Target, an archaeal aromatic ring hydroxylase: MVDKDTVLEKLKEVYDPEIPFNIVDLGFIRDVVIDENGNVTVKMVLTSPFCPMMRYIIGNIKSKVREIKGVNEVNVVILDERWNPDMMSDEVKKKLGFTD

Starting nanobody, numbered sequentially along the chain: EVQLVESGGGLVQPGGSLRLSCAASGSTFRTYYNAWYRQAPGKGRELVAGISSRGNIRYADSVKGRFTISRDNAKNTLYLQMNSLRPEDTAVYYCAFLVFDYDSGGWGFYWGQGTLVTVSS

In silico complex, binder last:
Amino acid sequence: MVDKDTVLEKLKEVYDPEIPFNIVDLGFIRDVVIDENGNVTVKMVLTSPFCPMMRYIIGNIKSKVREIKGVNEVNVVILDERWNPDMMSDEVKKKLGFTD
Amino acid sequence: EVQLVESGGGLVQPGGSLRLSCAASGSTFRTYYNAWYRQAPGKGRELVAGISSRGNIRYADSVKGRFTISRDNAKNTLYLQMNSLRPEDTAVYYCAFLVFDYDSGGWGFYWGQGTLVTVSS
């Protein structure tokens, strides 16, 4: 049975093409919803309204999540909320020098 | 869109010094974070030094006490003063800016094209 933590762990294999961190640690992933049939919906935010790499990142999300046993369909929903740097994980913030 | 151009790299003997510059142009922006990264042949890109909008500074352990990051906001220019250079500092050095770009209305992480630093006797 597919669970949220398994999907999130797999999504850590997806990297931003410009920022050398995975999309989970960057805070791009806001929610993961899994129904009883193994359909996965990934809810994410973008850094700008015209992110040129959006299609590339979405494709990689779908490809990686489909590798999980029990996953049926994968949908990606772009939220109205805009990404900001405070959404980055504590680990990334430490590496960049924001906290210590 | 923001464009970053590094300069100041070159060939230097061990123990020598270099000062790298990174000038930003193009869009009007608000700075959140500026940093220098480096990439040695066959290795991944690593953080060298970073400076936040509030002035908090972080150095990689390998460069502490030898390198100094600084920023001139009036010129939109980031600097890296590199002293006591060693052969292991040989790498392509990249500047990176995390900024809110007022022209696009969004956050952007921008990279320069890199400047080569070679430390060799």

All structures and binding effects here are predicted from modelled interfaces, not measured.

## Variant 1

In the nanobody's CDR3, Gly106 grazes target Thr47 and Ser48, and Phe109 rests on target Ile19. What follows from changing Gly106 to Tyr and Phe109 to Trp?

Prediction: This variant is expected to be a stronger binder and becomes the template, the design on which replacements are made and against which they are judged. Tyr106 lies against target Ser48, Pro49 and Arg82, while Trp109 stays on Ile19. The larger rings may bury more surface, though hydrogen bonds also shift elsewhere and neither replacement can be credited alone.

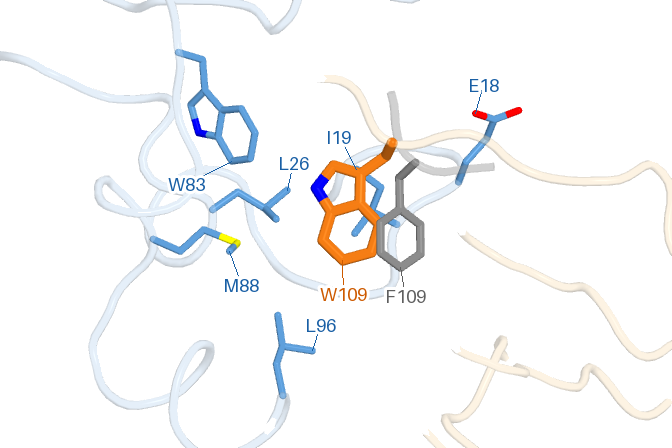
Phe109 to Trp, with the old side chain in gray, the new in orange, and target residues including Ile19, Leu26 and Trp83 in blue. The close-ups each come from a single predicted structure, whose polar contacts are dashed; the text goes by what most predictions agree on, which may be fewer bonds.

## Variant 2

Binder Tyr33 in CDR1 contacts target Leu96, and Ser53 in CDR2 brushes target Phe98. How do Tyr33 to Glu and Ser53 to Asp fare?

Prediction: Predicted binding is essentially unchanged, so the template stays. Glu33 touches target Leu96 and Phe98, while Asp53 has no lasting partner. Glutamate's methylene groups may stand in for part of the ring.

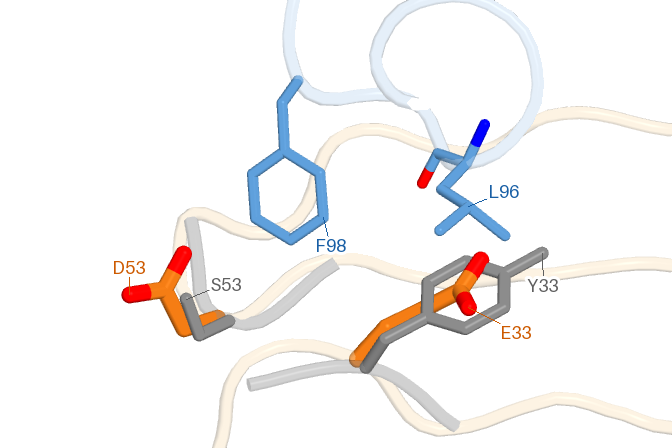
Tyr33 to Glu and Ser53 to Asp beside target Leu96 and Phe98.

## Variant 3

Binder Tyr32 in CDR1 sits against target Pro85 and Phe98, and Trp109 against target Ile19. What is the effect of Tyr32 to Trp with Trp109 to Ile?

Prediction: Predicted affinity is lower. Trp32 adds target Met88 and Leu96 and Ile109 keeps Ile19, but binder Leu98 leaves target Pro85. Losing the broad ring at 109 may outweigh the added contacts.

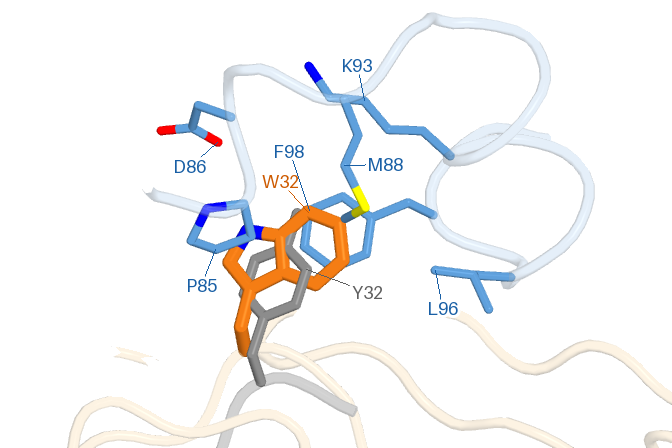
Tyr32 to Trp near target Pro85, Met88, Leu96 and Phe98.

## Variant 4

Binder Tyr32 and Ser52 both lean on target Phe98, and Tyr32 also meets target Pro85. What happens with Tyr32 to Arg and Ser52 to Asn?

Prediction: The pair is predicted to diminish binding. Arg32 keeps the tyrosine's partners, but Asn52 leaves Phe98 and only skims target Gly97 and Asp100. Binder Asn56 loses its hydrogen bond and packing with Gly97, suggesting a disturbed CDR2 fit.

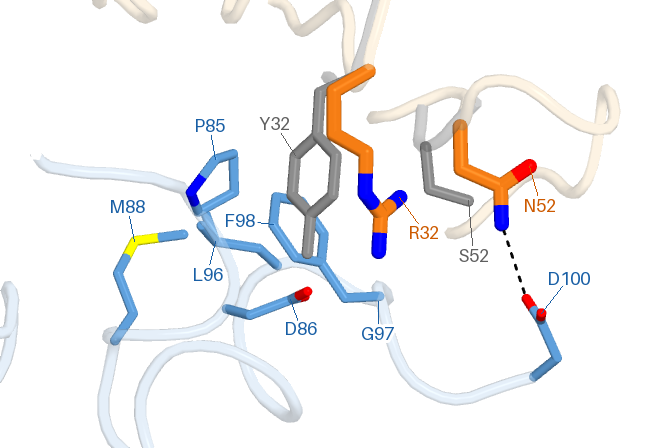
Tyr32 to Arg and Ser52 to Asn with target Pro85, Gly97, Phe98 and Asp100.

## Variant 5

Binder Arg58 in CDR2 lies on target Gly97, whereas Gly108 in CDR3 has no regular contact. What do Arg58 to Asp and Gly108 to Asn do?

Prediction: A weaker binder is expected. Asn108 hydrogen-bonds to target Thr47, but Asp58 hardly reaches target Lys95. Aspartate may be too short, and its charge may sit poorly near target Asp100.

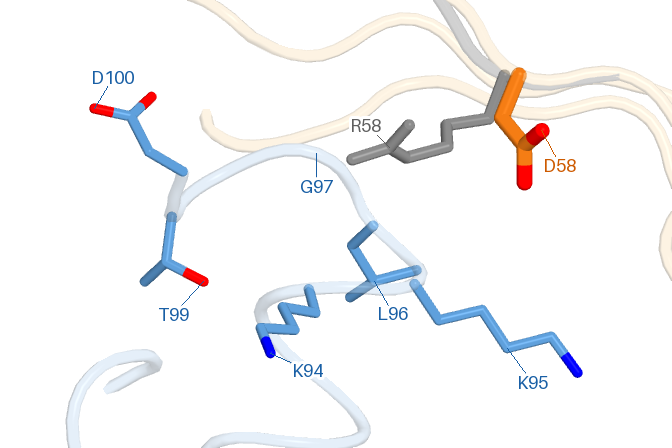
Arg58 to Asp alongside target Lys95, Gly97 and Asp100.

## Variant 6

Binder Tyr33 rests on target Leu96, with Ser53 at the edge of target Phe98. How does the design respond to Tyr33 to Val and Ser53 to Leu?

Prediction: Predicted binding is greatly reduced. Val33 meets Phe98 in place of Leu96, Leu53 finds no stable contact, and binder Asn56 stops packing against target Gly97. Valine may lack the reach of tyrosine or glutamate, while the leucine adds hydrophobic surface with no evident partner.

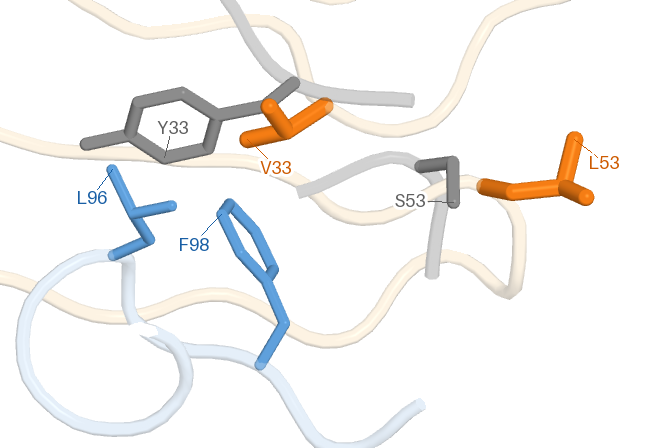
Tyr33 to Val and Ser53 to Leu next to target Leu96 and Phe98.

## Variant 7

Binder Leu98 in CDR3 touches target Trp83 and Pro85, and Tyr33 touches target Leu96. What comes of Tyr33 to Phe with Leu98 to Asn?

Prediction: These replacements are predicted to be very damaging. No reliable bound arrangement emerges, so the new contacts are unknown. A polar amide facing a hydrophobic patch is a plausible cause, though the lost hydroxyl at 33 could contribute.

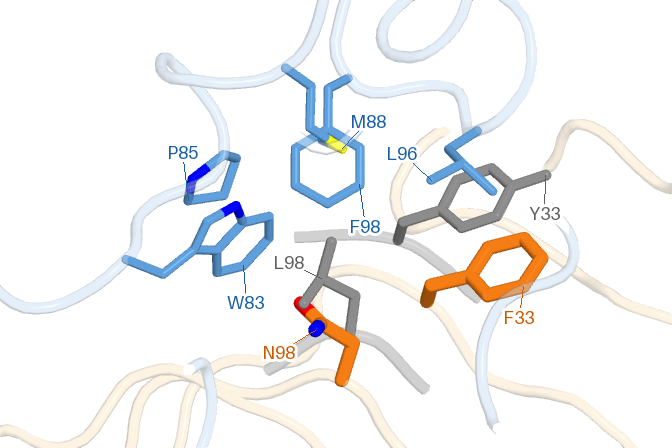
Leu98 to Asn and Tyr33 to Phe with target Trp83, Pro85, Leu96 and Phe98.

## Variant 8

Binder Tyr106 covers target Ser48, Pro49 and Arg82, while Trp109 meets target Ile19. Where do Tyr106 to Gly and Trp109 to Tyr lead?

Prediction: Predicted affinity is much lower, and the nanobody cannot be placed with confidence. The starting design also has Gly106, so suspicion falls on Tyr109, whose hydroxyl may suit the nonpolar surroundings of Ile19 poorly.

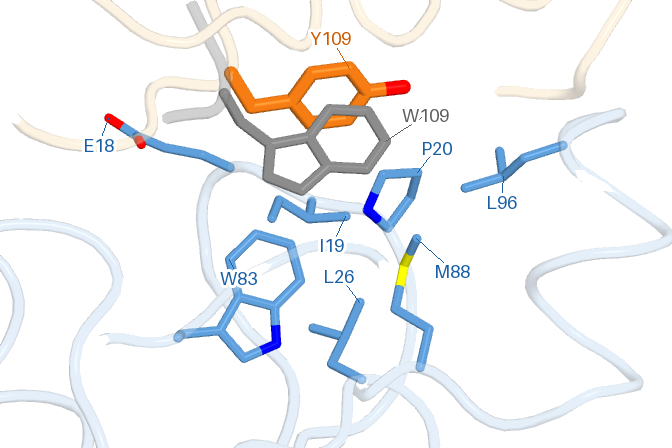
Trp109 to Tyr among target Ile19, Pro20, Leu26 and Trp83.

## Variant 9

The backbone of binder Gly105 hydrogen-bonds to target Arg82, and Ser53 lightly touches target Phe98. What about Ser53 to Asn and Gly105 to Ile?

Prediction: The variant is expected to be a weaker binder. Asn53 remains marginal, and Ile105 loses the Arg82 bond, although binder Tyr106 gains one. Binder Asn56 also parts from target Gly97. A branched residue may hinder a loop shape that glycine allows.

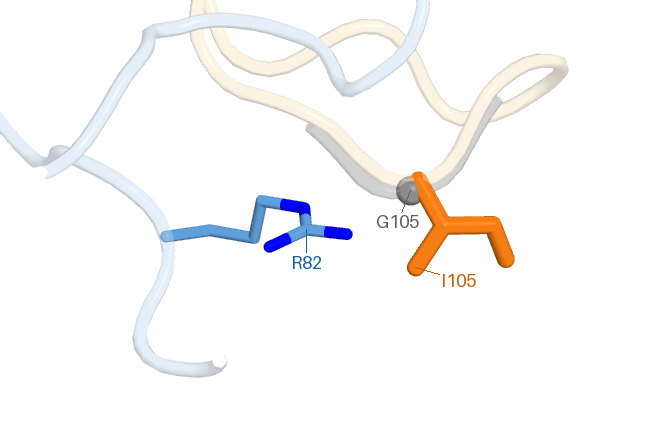
Gly105 to Ile beside target Arg82.

## Variant 10

Binder Gly105 bonds to target Arg82, and Tyr106 spans target Ser48, Pro49 and Arg82. What results from Gly105 to Lys and Tyr106 to Ser?

Prediction: Predicted binding is reduced. Lys105 makes no persistent contact, and Ser106 only grazes target Thr47. Removing Gly105 again may alter the loop, and lysine could be repelled by Arg82.

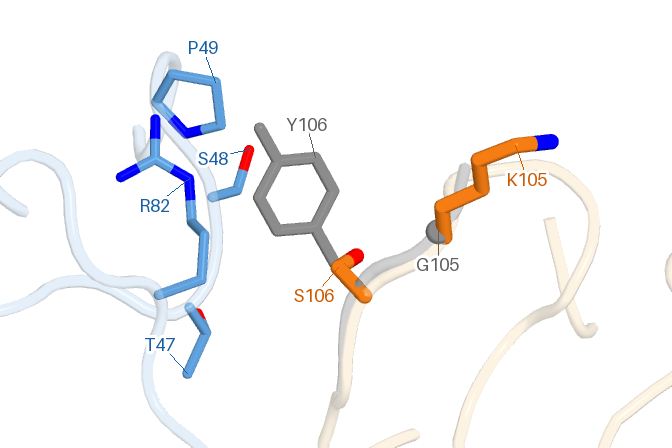
Tyr106 to Ser and Gly105 to Lys near target Thr47, Ser48, Pro49 and Arg82.

## Variant 11

Binder Ser52 abuts target Phe98, and Tyr106 lies along target Ser48, Pro49 and Arg82. How do Ser52 to Tyr and Tyr106 to Phe compare with the template?

Prediction: They are predicted to diminish binding sharply. Both new residues keep the old partners, and binder Asn56 loses its packing on target Gly97. Tyr52 might crowd CDR2, but the contacts do not explain so large a drop.

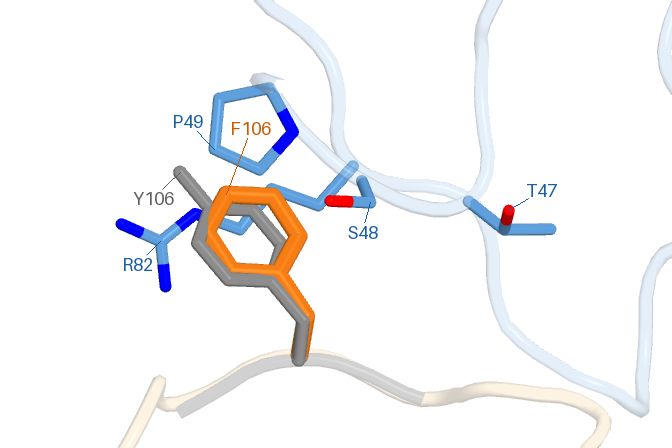
Tyr106 to Phe with target Thr47, Ser48, Pro49 and Arg82.

## Variant 12

Binder Tyr32 contacts target Pro85 and Phe98, and binder Leu98 contacts target Trp83 and Pro85. What is expected of Tyr32 to Trp with Leu98 to Trp?

Prediction: Predicted affinity is higher, and this variant becomes the template. Trp98 reaches target Ile19, Phe21, Leu26, Trp83 and Met88, while Trp32 adds target Met88 and Leu96. Binder Trp109 gains target Pro20, and Trp111 bonds to the backbone of target Glu18. Since Trp32 also appears in variant 3, the likelier benefit is the indole at 98 filling a hydrophobic patch, though it is not tested alone.

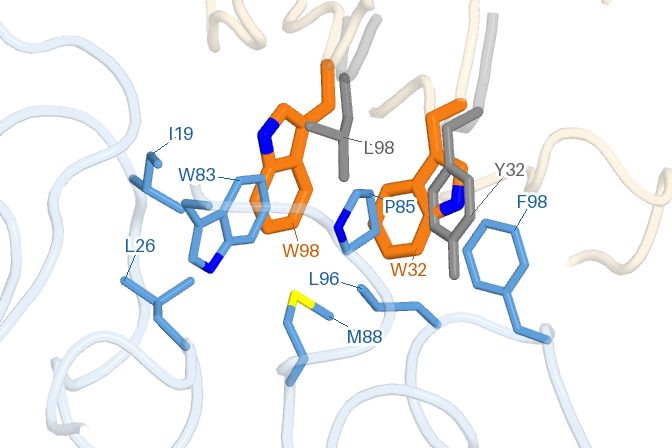
Leu98 to Trp and Tyr32 to Trp among target Ile19, Leu26, Trp83, Pro85, Met88 and Phe98.

## Variant 13

Binder Trp98 occupies the patch around target Leu26 and Trp83. Tyr106 touches target Ser48, Pro49 and Phe50 and hydrogen-bonds to Arg82. What follows from Trp98 to Tyr and Tyr106 to His?

Prediction: A far weaker binder is expected, with no dependable model of the complex. The smaller, hydroxyl-bearing ring at 98 may fill the patch poorly, although His106 could share the blame.

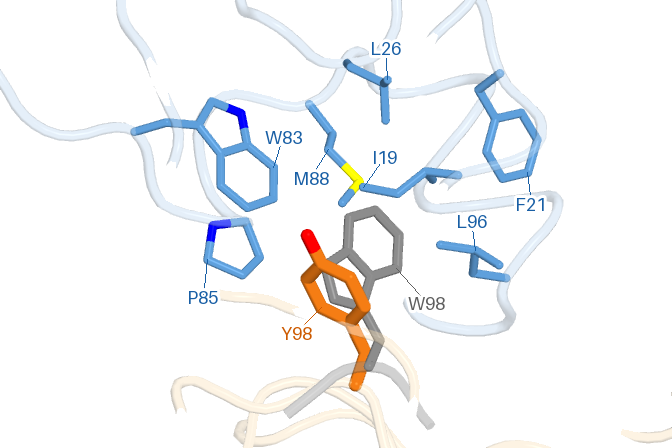
Trp98 to Tyr near target Ile19, Phe21, Leu26, Trp83 and Met88.

## Variant 14

Binder Trp32 touches target Pro85, Met88, Leu96 and Phe98, while Tyr106 engages target Ser48 through Phe50 and Arg82. What do Trp32 to Leu and Tyr106 to Gly bring?

Prediction: The pair is predicted to be advantageous and is carried forward in a new template. Leu32 keeps only Pro85 and Phe98, Gly106 merely skims the target, and binder Gly105 loses its Arg82 bond. However, binder Trp107 regains a backbone-to-backbone hydrogen bond with target Thr47, lost in variant 1, and Trp109 adds target Glu18. With Trp98 present, smaller side chains may let the loops settle better.

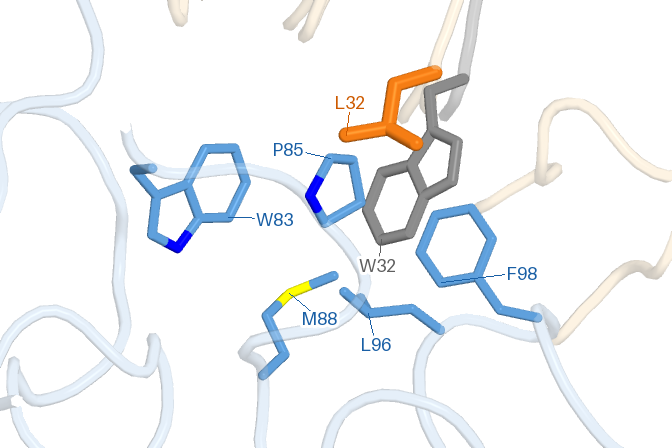
Trp32 to Leu beside target Pro85, Met88, Leu96 and Phe98.

## Variant 15

Binder Ser104 just reaches target Pro49, and Trp109 lies across target Glu18, Ile19 and Pro20. How do Ser104 to Leu and Trp109 to His turn out?

Prediction: Predicted binding is severely reduced, and the bound position is uncertain. Histidine is smaller and more polar than tryptophan and probably covers Ile19 less well, though an effect of Leu104 cannot be excluded.

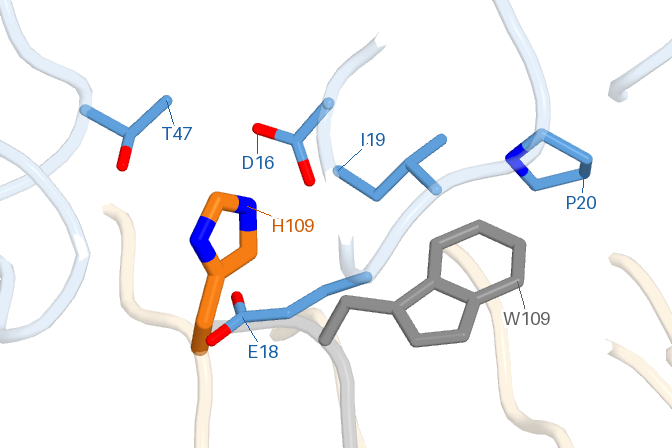
Trp109 to His with target Glu18, Ile19 and Pro20.

## Variant 16

Binder Ser52 bonds to the backbone of target Gly97 and touches Phe98. Binder Trp107 bonds through its backbone to target Thr47 and rests on Trp83 and Pro85. What happens with Ser52 to Tyr and Trp107 to Phe?

Prediction: Predicted affinity is far lower, without a trustworthy binding geometry. Tyr52, also present in variant 11, may be too bulky for the serine's place, and Phe107 offers less packing surface than an indole.

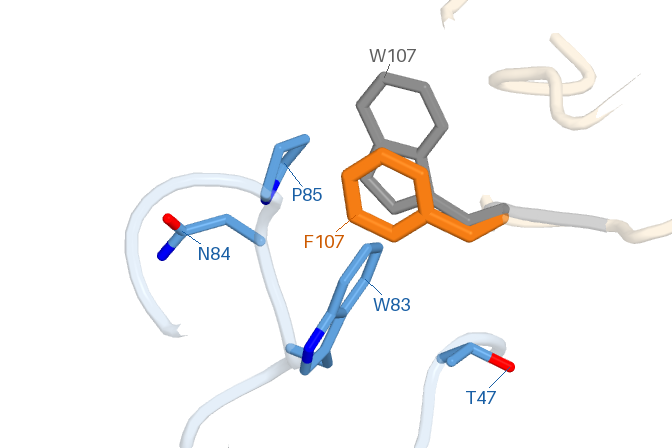
Trp107 to Phe, overlaid on the template's pose, with target Thr47, Trp83, Asn84 and Pro85.

## Variant 17

Binder Ser53 brushes target Phe98, and Arg58 hydrogen-bonds to the backbone of target Lys94 and Thr99. What is the effect of Ser53 to Gly and Arg58 to Gln?

Prediction: The combination is predicted to be highly damaging. Gly53 has no consistent contact, and Gln58 only grazes target Lys95 and Leu96. Binder Ser52 loses its bond to target Gly97, and Arg54 its packing on Phe98. Glutamine probably cannot match arginine's reach, and glycine may loosen CDR2.

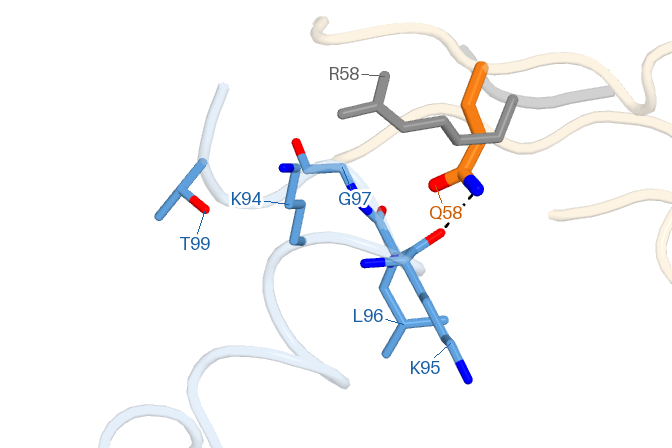
Arg58 to Gln alongside target Lys94, Lys95, Leu96 and Thr99.

## Variant 18

Binder Arg58 bonds to target Lys94 and Thr99, while Trp98 nestles against target Ile19, Leu26, Trp83 and Met88. What comes of Arg58 to Glu and Trp98 to Tyr?

Prediction: This is expected to be a much weaker binder, and its contacts cannot be assigned reliably. Glutamate cannot donate hydrogen bonds to backbone carbonyls as arginine does, and tyrosine may again underfill the hydrophobic patch. Either could account for the loss.

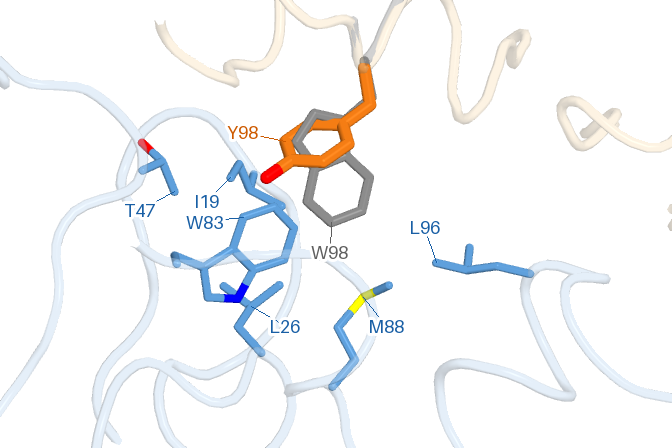
Trp98 to Tyr, overlaid on the template's pose, with target Ile19, Leu26, Trp83 and Met88.

## The resulting design

The best design overall is variant 14: EVQLVESGGGLVQPGGSLRLSCAASGSTFRTLYNAWYRQAPGKGRELVAGISSRGNIRYADSVKGRFTISRDNAKNTLYLQMNSLRPEDTAVYYCAFWVFDYDSGGWGWYWGQGTLVTVSS

It carries Tyr32 to Leu, Leu98 to Trp and Phe109 to Trp, with position 106 back at glycine. Its predicted affinity is much higher than the starting nanobody's, and its interface is modelled with confidence.

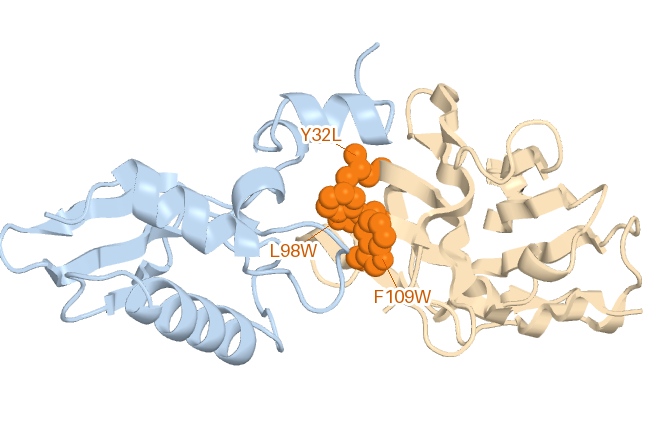
The final complex, with the target in pale blue, the binder in pale orange, and side chains that differ from the start as orange spheres.

## What this target wants

The predictions favor large aromatic side chains in CDR3: Trp98 against target Ile19, Leu26, Trp83 and Met88, Trp109 across target Glu18 through Pro20, and Trp107 on target Trp83 and Pro85 with its backbone bonded to Thr47. With these in place, leucine suffices at binder position 32 and glycine at 106. Framework Tyr37 and Trp111 add packing on target Pro20.

Along the target's C-terminal stretch, they favor a small Ser52 and a long Arg58, which join binder Arg54 and Asn56 in hydrogen-bonding to the target backbone. Binder position 33 appears to need enough length to reach target Leu96.

They disfavor smaller or more polar replacements for the CDR3 tryptophans, bulk at 52 or 105, and shorter neutral or acidic residues at 58. Because the replacements come in pairs, each preference for a single position remains an inference.